Designing a minibinder against a carboxymuconolactone decarboxylase-like domain-containing protein

Target sequence: MMEKRVDYGLVSPNGIRSLRDLETYLHGSNLEPALLELVKLRASILNGCAFCIDMHSKEARARGEMEQRLYALAAWREAPFFSERESAALAWTDAITRIDEGVSDALYENVRRYFEEKELVDLTLAVVAINAWNRLAIAFRTPAGSYRPDLDR

Starting minibinder sequence: NDESEEEKNRKFLRMVVEALQVLAEEGQYNYFERASLYQTLETAAKRAEGKGYDELVEAFKEFANKLQTESMSDEEIIEEIEELIEKIKEVLQ

Predicted starting complex, target first:
């Protein structure tokens, strides 16, 4: 396992609390919790964040998500497991995560078919938030594997 | 700079107190708060180990283990955080 760097929550607890507050807002939003976990896991796969992949796959499973849907997230465009609303959210997640490739008008028009303006802004905030967590965990080499969702509730 | 080893260790323990105080202020502990708490406890145990803080190290490890192996309520988590803060403060003065 790679050598851990700085524990950002210990060193900058108020800064990290600000990110947790955003997650609390998103938890209270109109977005489905199952959808949010797919978004978080997809972004984590794209960014290669082992810690976040471990956490969010365990959380999705604890919520009752099917294993095969989680395995298929790596190639979701080729999988028949996702609704049109879920697929629109995953496409949006890909574009916001790979932001330097741009966000086309066609993509925007399609996602708006399944998400109202407020929902879309909140979805975008969820993608921003998970990207922030991915970057912190990768930059500071947070180890994967120890997270346990079942005992947390 | 040229701080003594003991002063560096005490400075670190003060950082742990601050991080725990922020976590105690949450009042509710969803998986993000629990993950942050677990990471803080694991780091604290690792960095204090072998430095003359054996009782604190055991307390950090015990709490981290409870988070992993027991179903703890928000109230139980807050109580454990506050007790741990007091133990650290006793070591500091």
């Amino acid at each position: 396992m790679m050598e851990k760097r700085v524990d950002y929550g210990l060193v900058s607890p108020n800064g990290i609390r600000s990110l947790r507050d955003l997650e609390t807002y998103l938890h209270g939003s109109n977005l489905e919790p199952a959808l949010l976990e797919l978004v978080k896991l997809r972004a984590s796969i794209l960014n290669g964040c082992a810690f976040c992949i471990d956490m969010h796959s365990k959380e999705a499973r604890a919520r009752g998500e099917m294993e095969q849907r989680l395995y298929a997230l790596a190639a979701w465009r080729e999988a028949p497991f996702f609704s049109e609303r879920e697929s629109a959210a995953l496409a949006w997640t890909d574009a916001i995560t790979r932001i330097d490739e741009g966000v086309s008008d066609a993509l925007y028009e399609n996602v708006r078919r399944y998400f109202e303006e407020k929902e879309l802004v909140d979805l975008t905030l969820a993608v921003v938030a998970i990207n922030a967590w991915n970057r912190l965990a990768i930059a500071f080499r947070t180890p994967a594997g120890s997270y346990r969702p079942d005992l947390d509730r | 700079n040229d701080e003594s080893e003991e002063e560096k260790n005490r400075k670190f323990l003060r950082m742990v107190v601050e991080a725990l105080q922020v976590l105690a202020e949450e009042g509710q502990y969803n998986y993000f708060e629990r993950a942050s708490l677990y990471q803080t406890l694991e780091t604290a145990a690792k960095r204090a180990e072998g430095k003359g803080y054996d009782e604190l190290v055991e307390a950090f490890k015990e709490f981290a283990n409870k988070l992993q192996t027991e179903s703890m309520s928000d109230e139980e988590i807050i109580e454990e955080i506050e007790e741990l803060i007091e133990k650290i403060k006793e070591v500091l003065q």

Nothing here has been tested at the bench: the structures and all effects on binding are computed predictions.

Variant 1. Two binder residues change, tyrosine 29 to histidine and serine 36 to proline. Tyr29 lies in a loop without lasting target contact, while Ser36, in helix 2, packs and hydrogen bonds against the target's Arg20. Predicted binding is sharply reduced, and the starting design remains the running best. No reliable bound arrangement emerges, so there are no new contacts to read. Proline is the likelier cause, since it lacks both serine's hydroxyl and the backbone NH that sustains a helix, but the mutations are not tested apart.

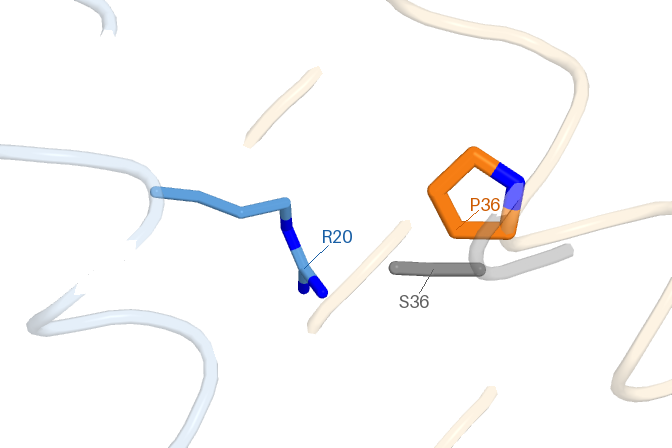
Serine 36 to proline near the target's Arg20, with the old side chain in gray, the new one in orange and target residues in blue. Only one of the repeated predictions is pictured each time, with dashes for its possible hydrogen bonds; the discussion ignores those that don't recur across predictions.

Variant 2. The mutations are phenylalanine 32 to tyrosine and threonine 40 to isoleucine, both in helix 2. Phe32 rests against the target's Arg20, Glu23, His56 and Trp133, and Thr40 only grazes its Asp7 and Leu10. The pair is predicted to be beneficial and enters the running best. Tyr32 keeps most of the ring's packing, adds the target's Met55 and hydrogen bonds to its Lys40 and His56. The binder's Ile40 settles on the target's Gly9 and Leu10, and the binder's Val16 now reaches Leu10 too. A hydroxyl suits a partly polar pocket and a larger aliphatic group suits a nonpolar patch, so either mutation could account for the gain.

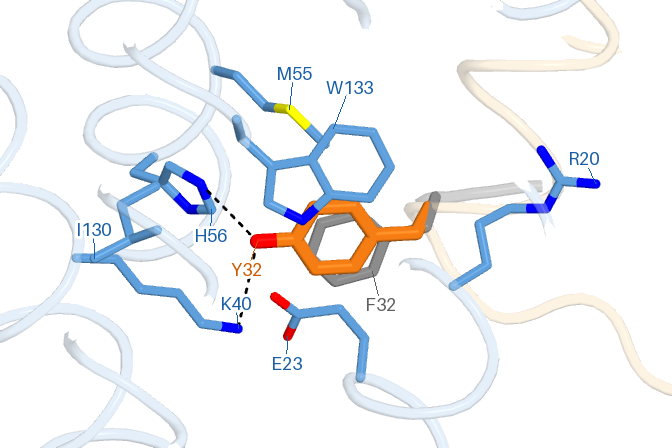
Phenylalanine 32 to tyrosine among the target's Arg20, Glu23, Lys40, Met55, His56 and Trp133.

Variant 3. In a binder loop, the mutation is serine 71 to histidine. Ser71 touches and hydrogen bonds to the target's Asp152. This change is expected to enhance affinity and is carried forward. His71 still packs on Asp152 but hydrogen bonds to the target's Asp150, and the binder's Tyr38 gains contact with the target's Ser146. The larger imidazole probably bridges this acidic loop better than a short hydroxyl can.

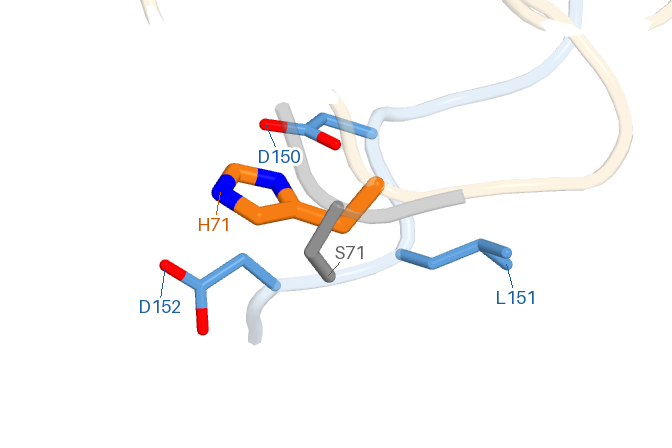
Serine 71 to histidine beside the target's Asp150, Leu151 and Asp152.

Variant 4. Helix 1 receives glutamate 25 to aspartate and glutamate 26 to methionine. Glu25 forms a salt bridge with the target's Arg17. Glu26 packs on that arginine and pairs with the target's Arg20, though it lies near the like-charged Asp21. The variant is predicted to be strongly deleterious and is dropped. Asp25 hardly reaches Arg17, and Met26 lies against both arginines without offering a charge. The binder's Tyr32, Ala35 and Ser36 each lose a contact as well. Leaving Arg20 without its acidic partner may be the main cost, although the two mutations are not separated here.

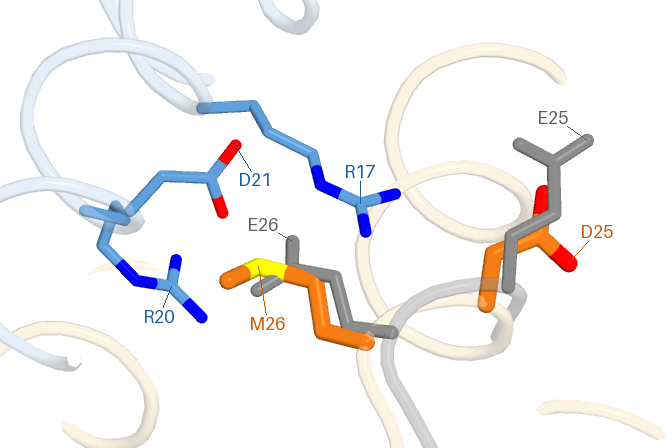
Glutamate 26 to methionine and glutamate 25 to aspartate, with the target's Arg17, Arg20 and Asp21.

Variant 5. This variant combines glutamate 25 to alanine with glutamine 68 to leucine. Glu25 pairs with the target's Arg17, while Gln68, in helix 3, packs on the target's Arg148 and hydrogen bonds to the backbone of its Ser146. Predicted binding is greatly reduced, so neither mutation is kept. Ala25 scarcely touches Arg17, and Leu68 retains the packing but loses the hydrogen bond. Leucine has no way to satisfy a backbone polar group, which plausibly matters, though the effect of the alanine cannot be separated out.

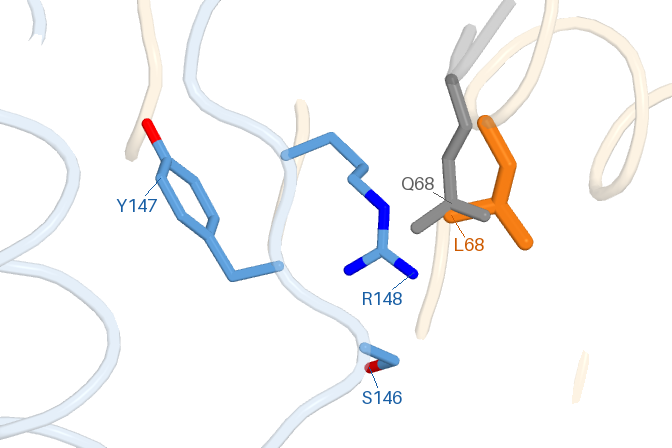
Glutamine 68 to leucine next to the target's Ser146, Tyr147 and Arg148.

Variant 6. Next come leucine 23 to glutamate in helix 1 and tyrosine 31 to valine in helix 2. Leu23 packs on the target's Arg20. Tyr31 lies against the target's Met55, His56 and Glu59 and hydrogen bonds to its Glu37 and Lys40. The pair is expected to reduce affinity substantially, and the running best stands. The binder's new Glu23 forms a salt bridge with Arg20, while Val31 touches the target's Met55, Glu59 and Tyr147 without hydrogen bonding. The binder's Arg34, Ala35 and Ser36 lose contacts too. The added salt bridge may not repay the loss of leucine's nonpolar packing, or valine may be too small for its site.

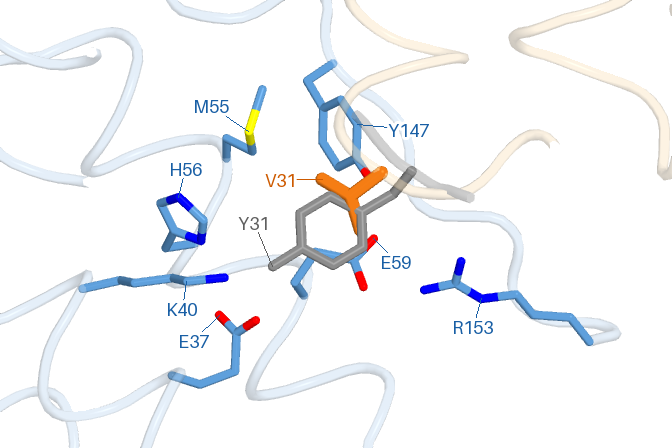
Tyrosine 31 to valine, with the target's Glu37, Lys40, Met55, His56, Glu59 and Tyr147.

Variant 7. The mutations, both in helix 2, are tyrosine 31 to isoleucine and lysine 46 to arginine. Tyr31 has the packing and hydrogen bonds just described, and Lys46 forms a salt bridge with the target's Glu3. Predicted binding is essentially unchanged, and the variant is not adopted. Ile31 packs on the target's Met55 and Glu59 with no hydrogen bonds, while Arg46 gives up the salt bridge and sits near the target's positive Lys4. Tyrosine's hydrogen bonds therefore seem dispensable when enough nonpolar bulk remains, and their loss alone is unlikely to explain variant 6.

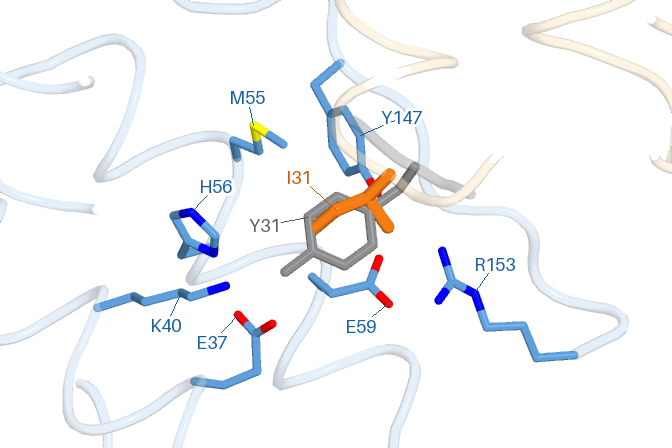
Tyrosine 31 to isoleucine, with the target's Glu37, Lys40, Met55, His56, Glu59 and Tyr147.

Variant 8. Here tyrosine 31 to histidine accompanies arginine 34 to glycine. Tyr31 occupies its site by the target's Met55, His56 and Glu59, and Arg34, one helical turn along, packs and forms a salt bridge with the target's Asp150. The combination is predicted to be highly deleterious and is discarded. His31 touches the target's Met55, Glu59 and Tyr147 but makes no hydrogen bonds, and Gly34 has no lasting contact. Flexible glycine may destabilize helix 2, and polar histidine may replace tyrosine less well than isoleucine does.

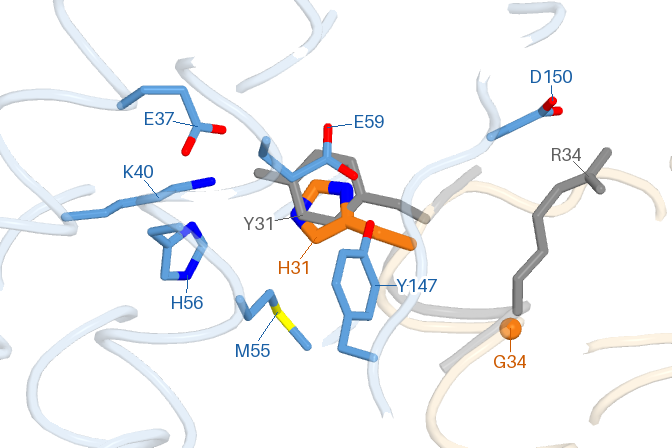
Tyrosine 31 to histidine and arginine 34 to glycine, with the target's Met55, Glu59, Tyr147 and Asp150.

Variant 9. The binder takes valine 16 to tryptophan in helix 1 and glutamate 33 to glutamine in helix 2. Val16 touches the target's Leu10, and Glu33 its Arg20. A large reduction in affinity is expected, and the running best is retained. Both new residues keep those contacts, and Gln33 adds a hydrogen bond to the target's Thr24. However, the binder's Ala19 loses the target's Pro13, and its Tyr32 and Tyr38 each lose a contact. The bulky indole may disturb how helix 1 sits, though its effect is not isolated.

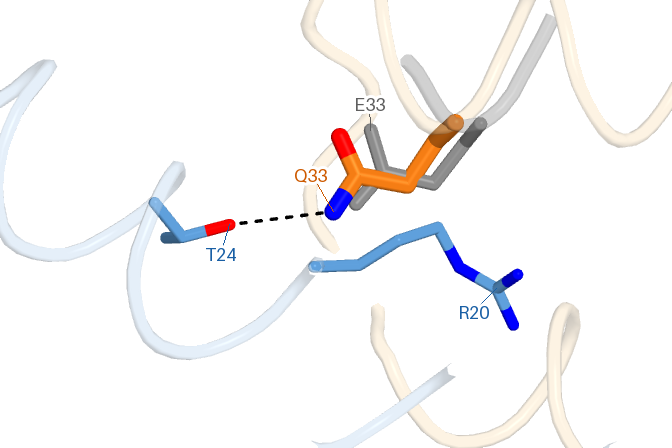
Glutamate 33 to glutamine near the target's Arg20 and Thr24.

Variant 10. The single mutation is glutamate 82 to lysine, at a helix 4 position with no persistent target contact. It is predicted to be neutral and is not kept. Lys82 also stays clear of the target, which probably explains why a charge reversal is tolerated. The binder's Tyr38 loses contact with the target's Ser146, apparently at little cost.

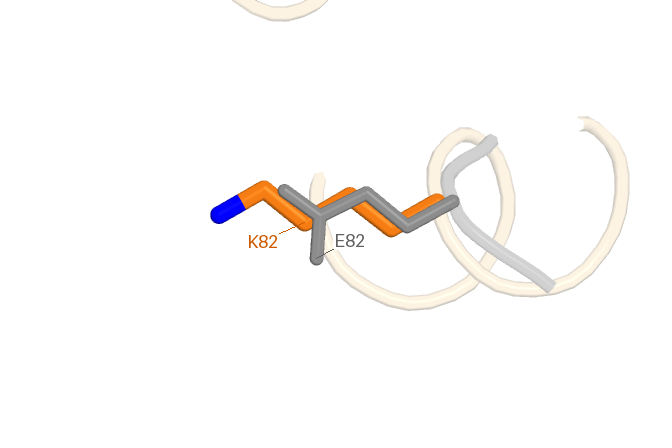
Glutamate 82 to lysine, with no target residue near enough to draw.

Variant 11. Helix 2 carries glutamate 33 to alanine and serine 36 to histidine. Both old residues pack on the target's Arg20, and Ser36 also hydrogen bonds to it. Predicted binding is improved, and both mutations join the running best. Ala33 only brushes Arg20, whereas His36 preserves the packing and hydrogen bond and also reaches the target's Trp133. The binder's Asn30 and the backbone of its Ile40 gain hydrogen bonds to the target's Thr24 and Asp7, respectively, while the binder's Tyr32 loses its bond to the target's Lys40. Histidine may fill space that serine leaves empty, and alanine favors a helix, so the credit cannot be assigned to either alone.

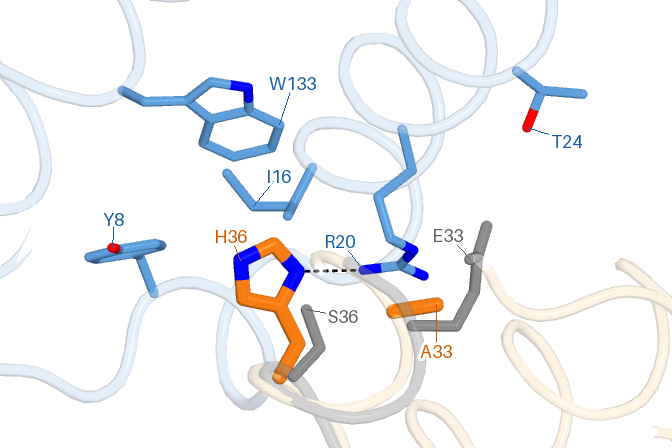
Serine 36 to histidine and glutamate 33 to alanine, with the target's Arg20, Thr24 and Trp133.

Variant 12. Glutamate 25 to aspartate returns, now with isoleucine 78 to valine. Glu25 pairs with the target's Arg17, and Ile78, in helix 4, has no regular target contact. Affinity is expected to stay about the same, so the running best does not change. The shorter Asp25 loses the salt bridge, and Val78 remains away from the target. This salt bridge thus appears to contribute little, which points toward the mutations at binder positions 26 and 68 as the likelier problems in variants 4 and 5.

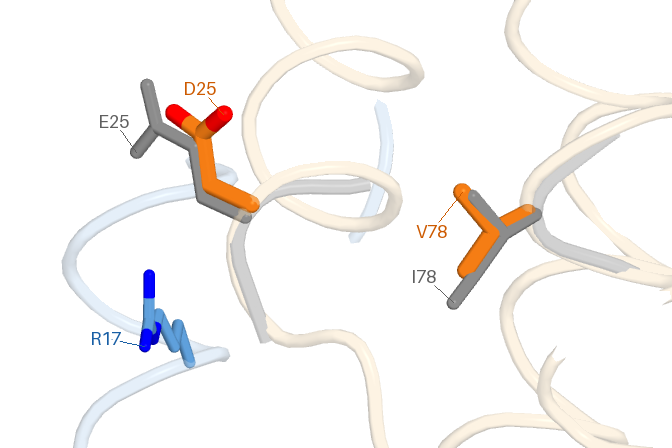
Glutamate 25 to aspartate and isoleucine 78 to valine, with the target's Arg17.

Variant 13. The only mutation is valine 22 to arginine, in helix 1, where Val22 packs on the target's Pro13 and Arg17. It is predicted to be deleterious and is set aside. Arg22 keeps the contact with Pro13 but not with Arg17. A long, positive side chain is probably a poor match for a spot bordered by the target's own arginines, where valine supplies compact, uncharged packing.

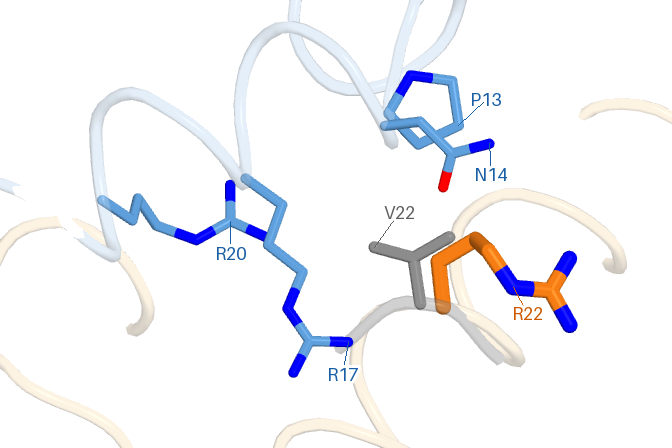
Valine 22 to arginine beside the target's Pro13, Asn14, Arg17 and Arg20.

Variant 14. Helix 4 receives glutamate 79 to alanine and isoleucine 88 to leucine, at positions that make no sustained contact with the target. The pair is predicted to be neutral and is not carried forward. Neither new residue engages the target, although the binder's Met15 slips off the target's Leu10. Distance from the interface likely explains the tolerance.

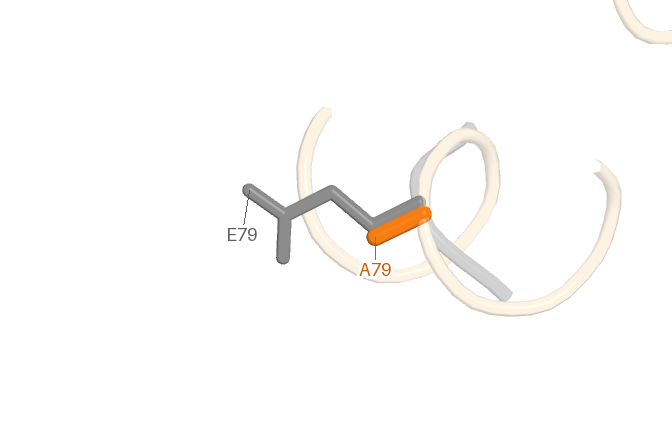
Glutamate 79 to alanine, with no target residue close enough to show.

Variant 15. The mutations are tyrosine 29 to glutamate in a loop and lysine 46 to asparagine in helix 2. In the current running best, neither old residue holds a lasting target contact. Predicted binding is about unchanged, and the running best stays. Glu29 skims the target's His27, and Asn46 makes no stable contact. The binder's Glu18 and Glu26 gain packing on the target's Pro13 and Arg20, respectively, while its Glu25 and Arg34 lose their salt bridges. These shifts may be minor or may offset one another. Tolerance at position 29 also fits proline being the problem in variant 1.

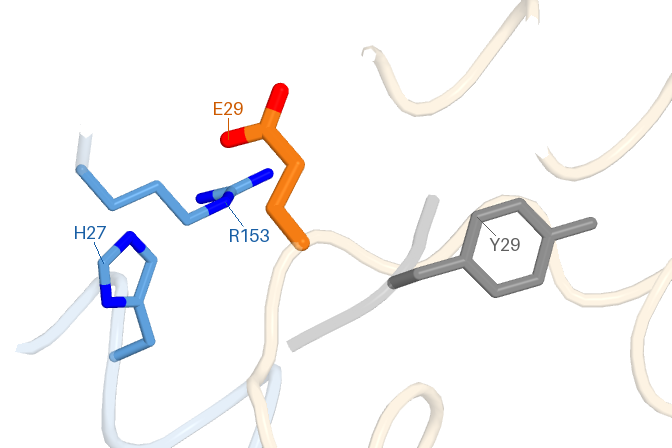
Tyrosine 29 to glutamate near the target's His27 and Arg153.

The best design overall is variant 11, which carries phenylalanine 32 to tyrosine, glutamate 33 to alanine, serine 36 to histidine, threonine 40 to isoleucine and serine 71 to histidine. Its predicted binding is greatly improved over the start, and its interface is modelled with confidence.

Final minibinder sequence: NDESEEEKNRKFLRMVVEALQVLAEEGQYNYYARAHLYQILETAAKRAEGKGYDELVEAFKEFANKLQTEHMSDEEIIEEIEELIEKIKEVLQ

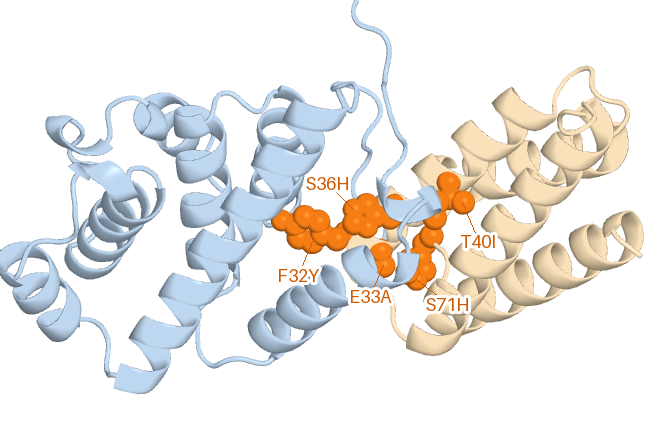
The whole final complex, with the target in pale blue, the binder in pale orange and side chains that differ from the start as orange spheres.

For this target, the predictions favor nonpolar binder residues over the patch running from its Gly9 to Pro13: Phe12, Met15, Val16, Ala19, Val22 and Ile40. Nearby, the binder's Thr43 hydrogen bonds to the target's Lys4 and Asp7. Around the target's Arg20, Met55, His56 and Trp133, they favor rings that both pack and hydrogen bond, namely the binder's Tyr32 and His36, together with an acidic residue at binder position 26 to pair with Arg20. Binder position 31 appears to need a sizeable, largely nonpolar side chain, either tyrosine or isoleucine. The target's loop from Ser146 to Asp152 suits hydrogen bonding partners such as the binder's Gln68 and His71.

The predictions argue against arginine at binder position 22. Less certainly, because these mutations come in pairs, they disfavor proline or glycine within helix 2, tryptophan at 16, glutamate at 23, and nonpolar replacements at 26 or 68. Binder positions 29 and 46, the salt bridge from position 25 and the tested sites in helix 4 appear to leave room for change.